A binder for this site on a Pseudomonas cold-shock domain (CSD) protein faced a mixed chemical problem. Nonpolar side chains, including Met11, Phe20 and Val31, lay beside an acidic loop carrying Glu24, Glu27, Asp28 and Asp29, and near a strand bearing Lys58 and His60. Nonpolar surface asks to be covered, whereas charged groups are costly to bury without partners.

Target sequence: MSEAKVAKVKMFNTKLKAGFLDYEIDEDDVVLPSEAVGSLDLKNGDEVSFEVIKKGDKHHATNVKLK

Starting binder, a 126-residue nanobody: QVQLQESGGGLVMTGGSLRLSCAVSGRSLDDLSMAWFRQAPGKEREFVSGMLRDVGFAYSADSVKDRFTISRDKTKNTVYLQMNSLKPEDTAVYYCAAGGGVKARYFGDLEVYEYWGQGTQVTVSS

Computed backbone of the complex, before any changes:
Amino acid sequence: MSEAKVAKVKMFNTKLKAGFLDYEIDEDDVVLPSEAVGSLDLKNGDEVSFEVIKKGDKHHATNVKLK
Amino acid sequence: QVQLQESGGGLVMTGGSLRLSCAVSGRSLDDLSMAWFRQAPGKEREFVSGMLRDVGFAYSADSVKDRFTISRDKTKNTVYLQMNSLKPEDTAVYYCAAGGGVKARYFGDLEVYEYWGQGTQVTVSS
């Protein structure tokens, strides 16, 4: 069972409802995809808890909750 | 070899709009992350807006985020910057930049972009 992680939202695009988390895996930031954002009202600097899954060569946040 | 050619700059009044174009040759936009930077007289070159290759994430710096929009047309292999509600402080030379290996962590960093255009002047007058 993966351990929940905490990071701040960065480069958030409010129109796409997607962005990145300031959490580095393999020298890149974890993707914050629109399906993980859902109805959350996020902005740059918000702190979230999340888990990571690998999709292709990228790491994606899942189970995202605003702290 | 990859070449970037900006166009669309010019003189515009405060509150006006311009659309910049960056035509890319030598490599497909599918393989490139694209960004617009600008440099005002006496200032360092700064990130304006960009689009990451894989997922088409587009975003703009906080100073312009409600006014400037990046887009692309893959059939023309061209990237655009739509600039609305222009202010005198937007006066600068605007540069198109491209890179194949640009990671999100470094998206705003000049050093990660391999290819640069010559720049196009935008002047916003009162």
């Amino acid at each position: 069972m993966s351990e929940a992680k905490v990071a701040k939202v960065k480069m958030f695009n409010t129109k796409l409802k997607a962005g990145f988390l300031d959490y580095e895996i393999d020298e890149d930031d974890v993707v914050l995809p629109s399906e993980a954002v859902g109805s959350l009202d996020l902005k740059n600097g918000d702190e979230v808890s999340f888990e990571v899954i690998k999709k292709g060569d990228k790491h994606h946040a899942t189970n995202v909750k605003l702290k | 070899q990859v070449q970037l050619q900006e166009s669309g700059g010019g003189l515009v009044m405060t509150g006006g709009s311009l659309r910049l174009s960056c035509a890319v040759s030598g490599r497909s936009l599918d393989d490139l992350s694209m960004a617009w930077f600008r440099q005002a007289p006496g200032k360092e070159r700064e990130f304006v807006s960009g689009m990451l290759r894989d997922v088409g994430f587009a975003y703009s710096a906080d100073s312009v985020k409600d006014r400037f929009t990046i887009s692309r047309d893959k059939t023309k292999n061209t990237v655009y910057l739509q600039m609305n509600s222009l202010k005198p402080e937007d006066t600068a030379v605007y540069y198109c930049a491209a890179g194949g290996g640009v990671k999100a962590r470094y998206f705003g960093d000049l050093e990660v972009y391999e290819y640069w255009g010559q720049g196009t002047q935008v002047t916003v007058s009162s």

All structures and binding outcomes described here came from computation, not measurement. Residues are numbered sequentially along each chain, without an antibody numbering scheme.

Initially, the binder's CDR2 loop placed Phe57 against the target's Phe20 and its neighbours, while Lys103 and Arg105 of CDR3 formed salt bridges with the acidic loop. Each mutant was built on and compared with the reference, the best design up to that point.

The pair p.Tyr59Arg/p.Ala104Leu seemed to diminish predicted affinity. In CDR2, Tyr59 had rested on the target's Met11; in CDR3, Ala104 had touched Phe20 and made a backbone hydrogen bond to Asp28. The mutant could not be placed reliably, so the effects of the new charge and the added bulk remained unresolved.

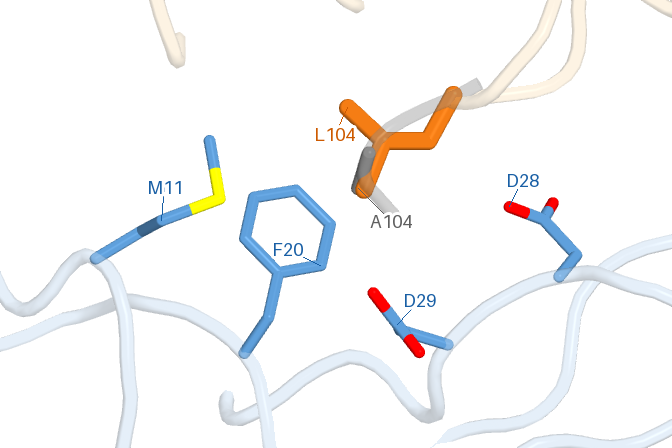
The p.Ala104Leu mutation near the target's Met11, Phe20, Asp28 and Asp29, with the old side chain gray, the new one orange and target residues blue. Throughout, dashed lines are the polar contacts of just the one model drawn; some don't hold up in repeat predictions, and the text doesn't count them.

The p.Gly56Pro/p.Ala104Val variant looked like a better binder in the model and became the reference. Pro56 met the target's His60, where glycine had made no lasting contact, and Val104 added Asp29 and Lys58 to alanine's partners. The binder shifted: its Arg53 gained a salt bridge to Asp57, while its Asp54 lost one to Lys58 and its Leu52 left Phe20. A stiffer CDR2 and fuller packing could both have contributed.

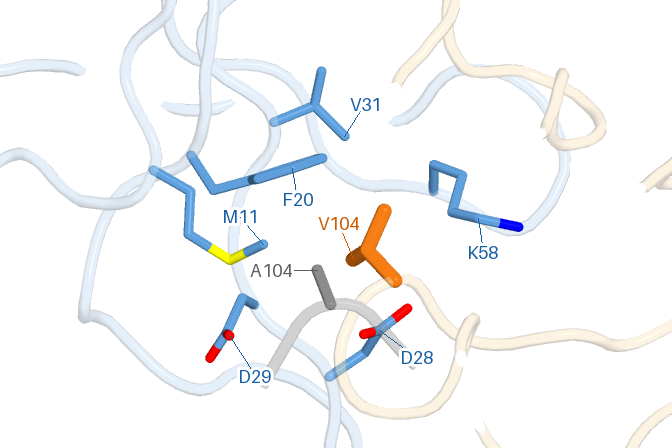
The p.Ala104Val mutation with the target's Phe20, Asp28, Asp29 and Lys58.

In mutant p.Asp54Asn/p.Lys103Phe, computed binding was greatly diminished. Asp54 had lain along target residues 55 to 58, hydrogen-bonding to the backbone of Asp57, and Lys103 had paired with Glu27. No dependable complex emerged. Removing both charges may have cost more than was gained by easing repulsion between Asp54 and Asp57.

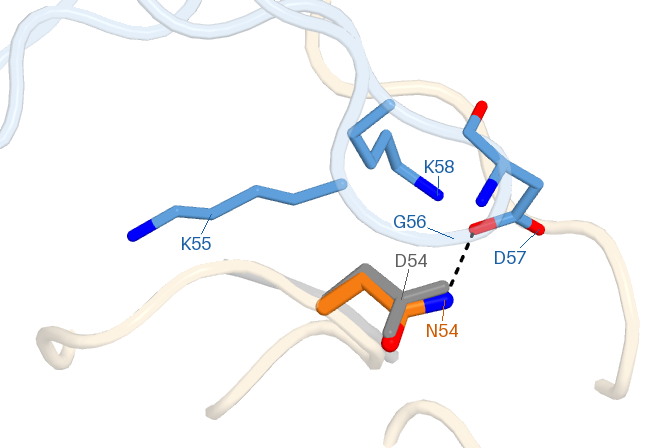
The p.Asp54Asn mutation beside the target's Lys55, Gly56, Asp57 and Lys58.

Relative to the reference, p.Tyr59Lys/p.Lys103Gly was likely to be highly detrimental to binding, and its placement was uncertain. Glycine could not reproduce the bonds from Lys103 to the target's Glu27 and the backbone of Asp26, while Lys59 put a charge where a ring had covered Met11. Either could have been responsible.

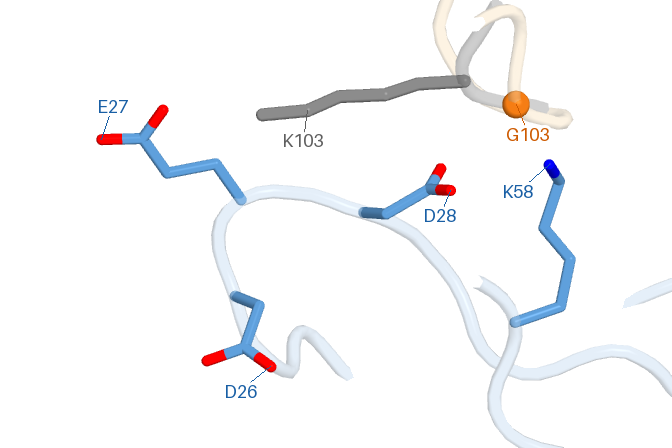
The p.Lys103Gly mutation, laid onto the earlier pose, near the target's Asp26, Glu27 and Asp28.

For predicted binding, p.Val55Ile/p.Val102Thr was also strongly detrimental. The binder's Val55 had packed against the target's Val31 and Lys58, and its Val102 had made a backbone hydrogen bond to Lys58. An extra methylene and a hydroxyl in place of a methyl were modest changes, yet no convincing binding mode remained. The fit around Lys58 may have been tight.

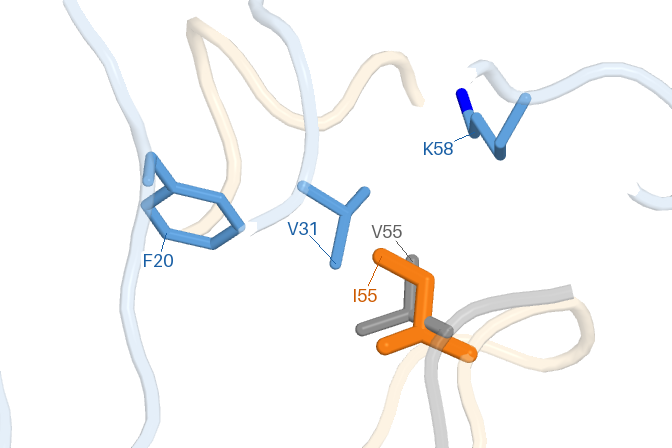
The p.Val55Ile mutation among the target's Phe20, Val31 and Lys58.

The single mutation p.Tyr59Val seemed to enhance computed affinity and was carried forward. Position 59 exchanged its contact with the target's Met11 for one with Phe20. The aromatic ring was evidently dispensable, and a compact nonpolar group appeared better suited to the edge of this hydrophobic patch.

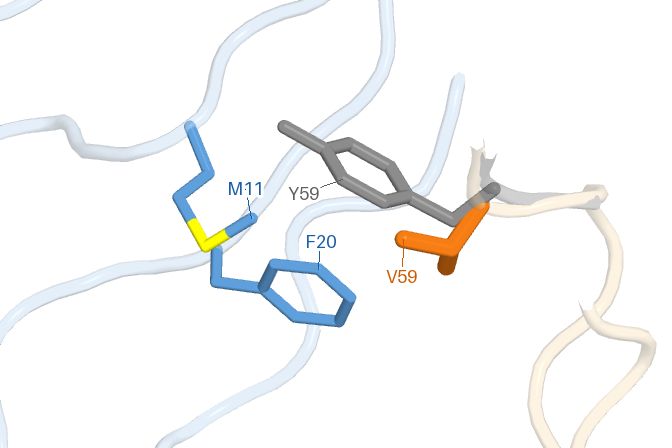
The p.Tyr59Val mutation with the target's Met11 and Phe20.

The p.Gly101Ser/p.Arg105Ala variant looked like a far worse binder in the prediction, which gave it no settled position. Gly101 of CDR3 had only grazed the target's Asp57, but Arg105 had formed salt bridges with Glu24 and Asp29. Their removal was the more obvious explanation, although serine was not tested alone.

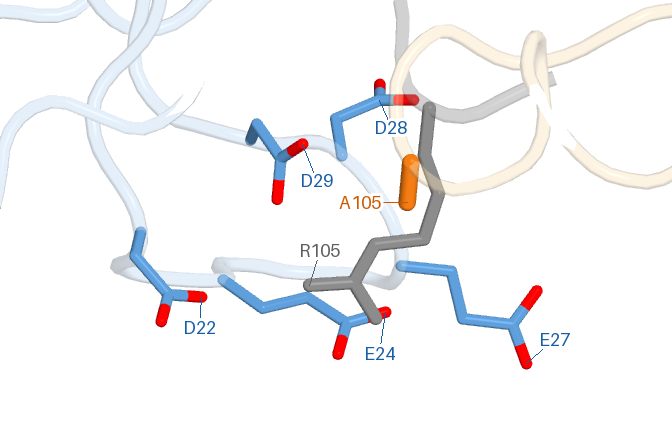
The p.Arg105Ala mutation facing the target's Asp22, Glu24, Glu27, Asp28 and Asp29.

In mutant p.Arg105Ile/p.Tyr106Phe, predicted binding fell sharply. Ile105 kept no persistent contact with the target. Phe106 packed against the target's Lys10 and Met11, whereas tyrosine had merely brushed Glu27. This new packing apparently could not make up for the lost ion pairs.

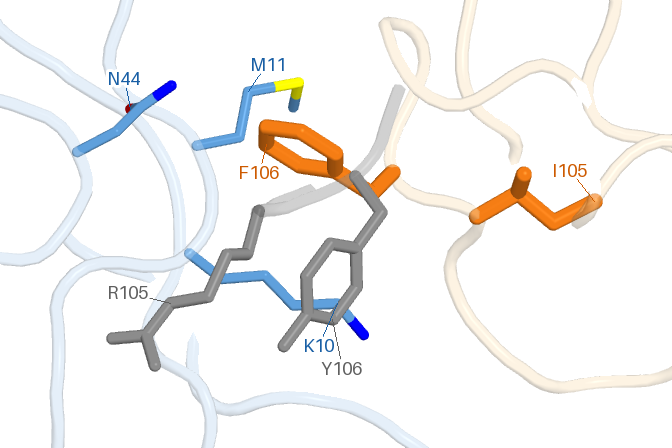
The p.Arg105Ile/p.Tyr106Phe mutations near the target's Lys10 and Met11, with the old binder laid onto the new pose.

The pair p.Phe57Tyr/p.Arg105His was likely to be much more weakly binding than the reference, and yielded no trustworthy complex. Phe57 had covered the target's Ala18, Gly19, Phe20, Val31 and Pro33, a largely nonpolar surface on which a hydroxyl might go unsatisfied. Histidine, shorter than arginine and mostly neutral, was also an improbable substitute among the carboxylates.

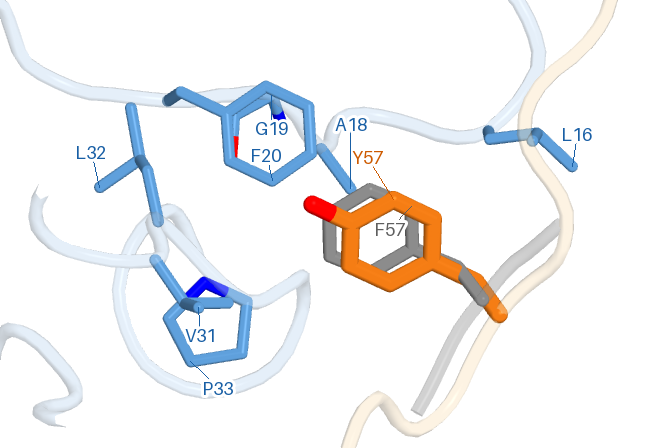
The p.Phe57Tyr mutation, laid onto the earlier pose, over the target's Ala18, Gly19, Phe20, Val31 and Pro33.

For binding as modelled, p.Val104Tyr was severely detrimental. Valine had fitted between the target's Phe20 and Lys58 while its backbone bonded to Asp28. With tyrosine as the only change, the binder could no longer be positioned with confidence, suggesting that this space was poorly suited to a large ring.

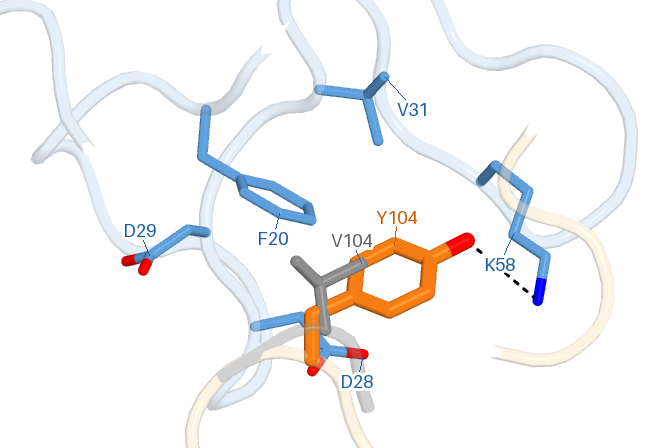
The p.Val104Tyr mutation amid the target's Phe20, Asp28, Asp29 and Lys58.

The pair p.Gly101Asn/p.Val104Ile seemed to enhance predicted affinity and gave the next reference. Asn101 packed against the target's Asp57 and hydrogen-bonded to Lys58, where glycine had offered almost nothing. Ile104 retained valine's contacts and added packing against Asp28 and Asp29, and the adjacent Arg105 also settled against Asp28. Both new side chains plausibly filled unused space.

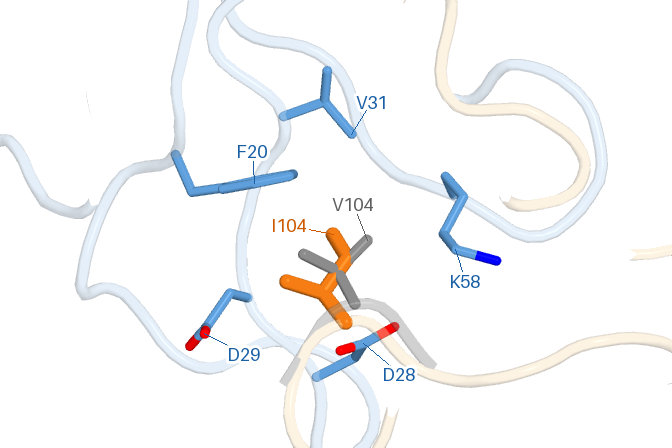
The p.Val104Ile mutation with the target's Phe20, Asp28, Asp29 and Lys58.

The p.Phe57Ser/p.Tyr106Leu variant looked, by computation, like a much poorer binder and adopted no reliable pose. Tyr106 had lacked a stable target contact in this reference, whereas Phe57 had covered Ala18, Gly19, Phe20 and Val31. Leaving that patch to a small polar serine was the likelier cause, though Leu106 could have altered the shape of CDR3.

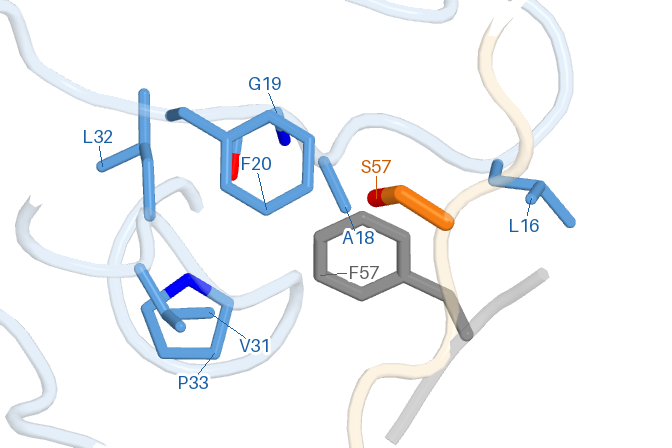
The p.Phe57Ser mutation above the target's Ala18, Gly19, Phe20 and Val31.

In mutant p.Ile104Tyr/p.Arg105Pro, expected binding was greatly reduced. Tyr104 kept the target's Phe20, Asp29 and the backbone bond to Asp28, but reached Lys10 and Met11 instead of Lys58. Pro105 only skimmed the acidic loop. With neither a charge nor a backbone NH, it replaced none of arginine's salt bridges or hydrogen bonding.

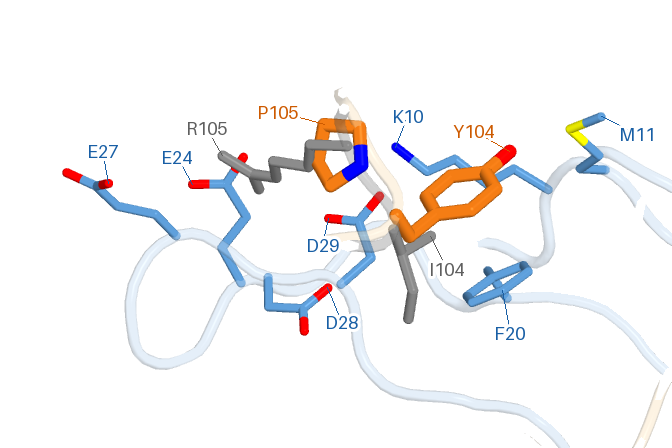
The p.Ile104Tyr/p.Arg105Pro mutations with the target's Lys10, Met11, Phe20, Glu24, Asp28 and Asp29.

The reversion p.Ile104Val was likely to be detrimental to binding relative to the reference. Position 104 lost its packing against the target's Asp28 and Asp29, and Arg105 lost its own against Asp28, although contacts returned at binder residues 55 and 103. Because Asn101 stayed in place, this mutant isolated a predicted benefit from isoleucine's one extra carbon.

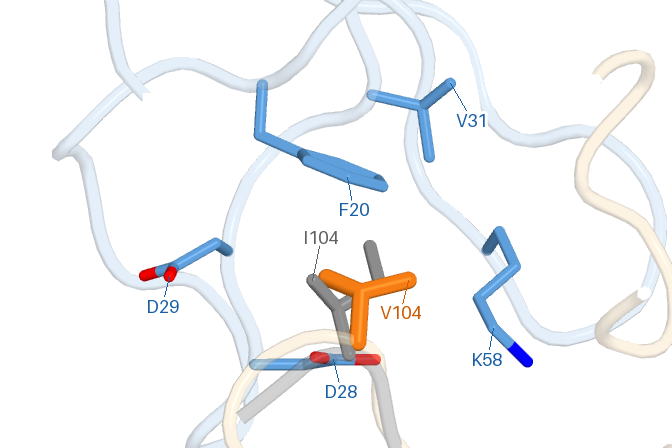
The p.Ile104Val mutation among the target's Phe20, Asp28, Asp29 and Lys58.

For computed binding, p.Asp54Asn/p.Val55Thr was highly detrimental, leaving no well-defined complex. Asp54 had hydrogen-bonded to the target's Asp57 backbone and, through its own backbone, to His60; Val55 had packed against Phe20 and Lys58. The mutations nearly preserved shape, so the lost charge or the hydroxyl beside Phe20 probably mattered. Both mutants containing Asn54 had fared badly, but each carried a second change.

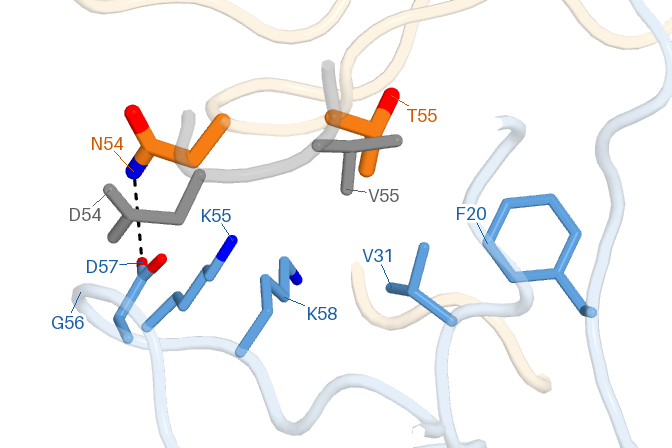
The p.Asp54Asn/p.Val55Thr mutations near the target's Phe20, Val31, Gly56, Asp57 and Lys58.

The pair p.Leu29Ser/p.Gly108Met seemed to enhance modelled affinity and was retained. Neither position 29 in CDR1 nor position 108 in CDR3 made sustained contact with the target, before or after mutation. The contacts therefore did not explain the gain.

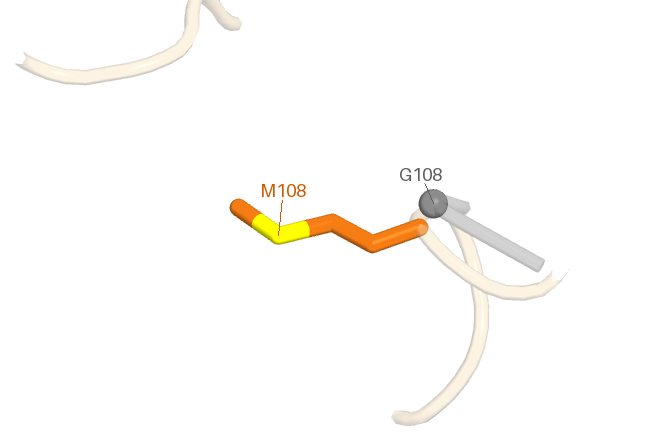
The p.Gly108Met mutation, with no target residue close enough to be drawn.

That mutant was the best design overall, with a confidently modelled interface and far better predicted binding than the starting nanobody. It carried p.Leu29Ser/p.Gly56Pro/p.Tyr59Val/p.Gly101Asn/p.Ala104Ile/p.Gly108Met.

Final sequence: QVQLQESGGGLVMTGGSLRLSCAVSGRSSDDLSMAWFRQAPGKEREFVSGMLRDVPFAVSADSVKDRFTISRDKTKNTVYLQMNSLKPEDTAVYYCAAGGNVKIRYFMDLEVYEYWGQGTQVTVSS

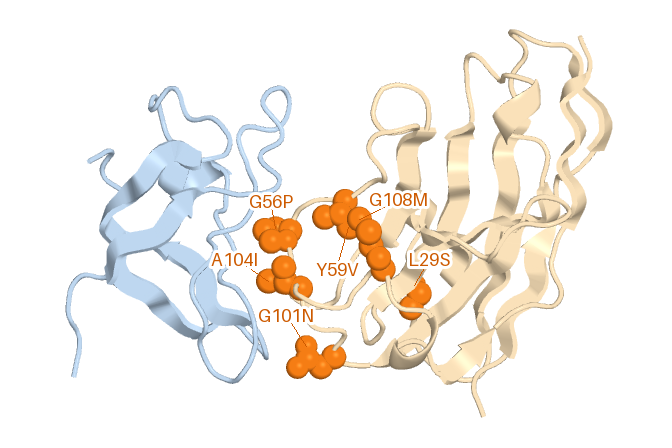
The whole final complex, with the target pale blue, the binder pale orange and side chains that differ from the start as orange spheres.

The predictions favored a binder that covered the target's Phe20 with closely fitted nonpolar side chains: phenylalanine at 57, valine at 55 and 59, and isoleucine at 104. Single mutations supported valine over tyrosine at 59, and isoleucine over valine over tyrosine at 104.

The preferences around this core were less certain, because they rested on paired mutations. The target's acidic loop appeared to require long cationic side chains, with binder Lys103 facing Glu27 and Arg105 facing Glu24 and Asp29. The target's segment from Gly56 to His60 was served by polar contacts from Arg53, Asp54, Asn101 and the backbone of Val102, and by packing from Pro56. On these predictions, the changes to avoid were a large ring at 104, loss of charge at 54, 103 or 105, a positive charge at 59, and polar groups at 55 or 57.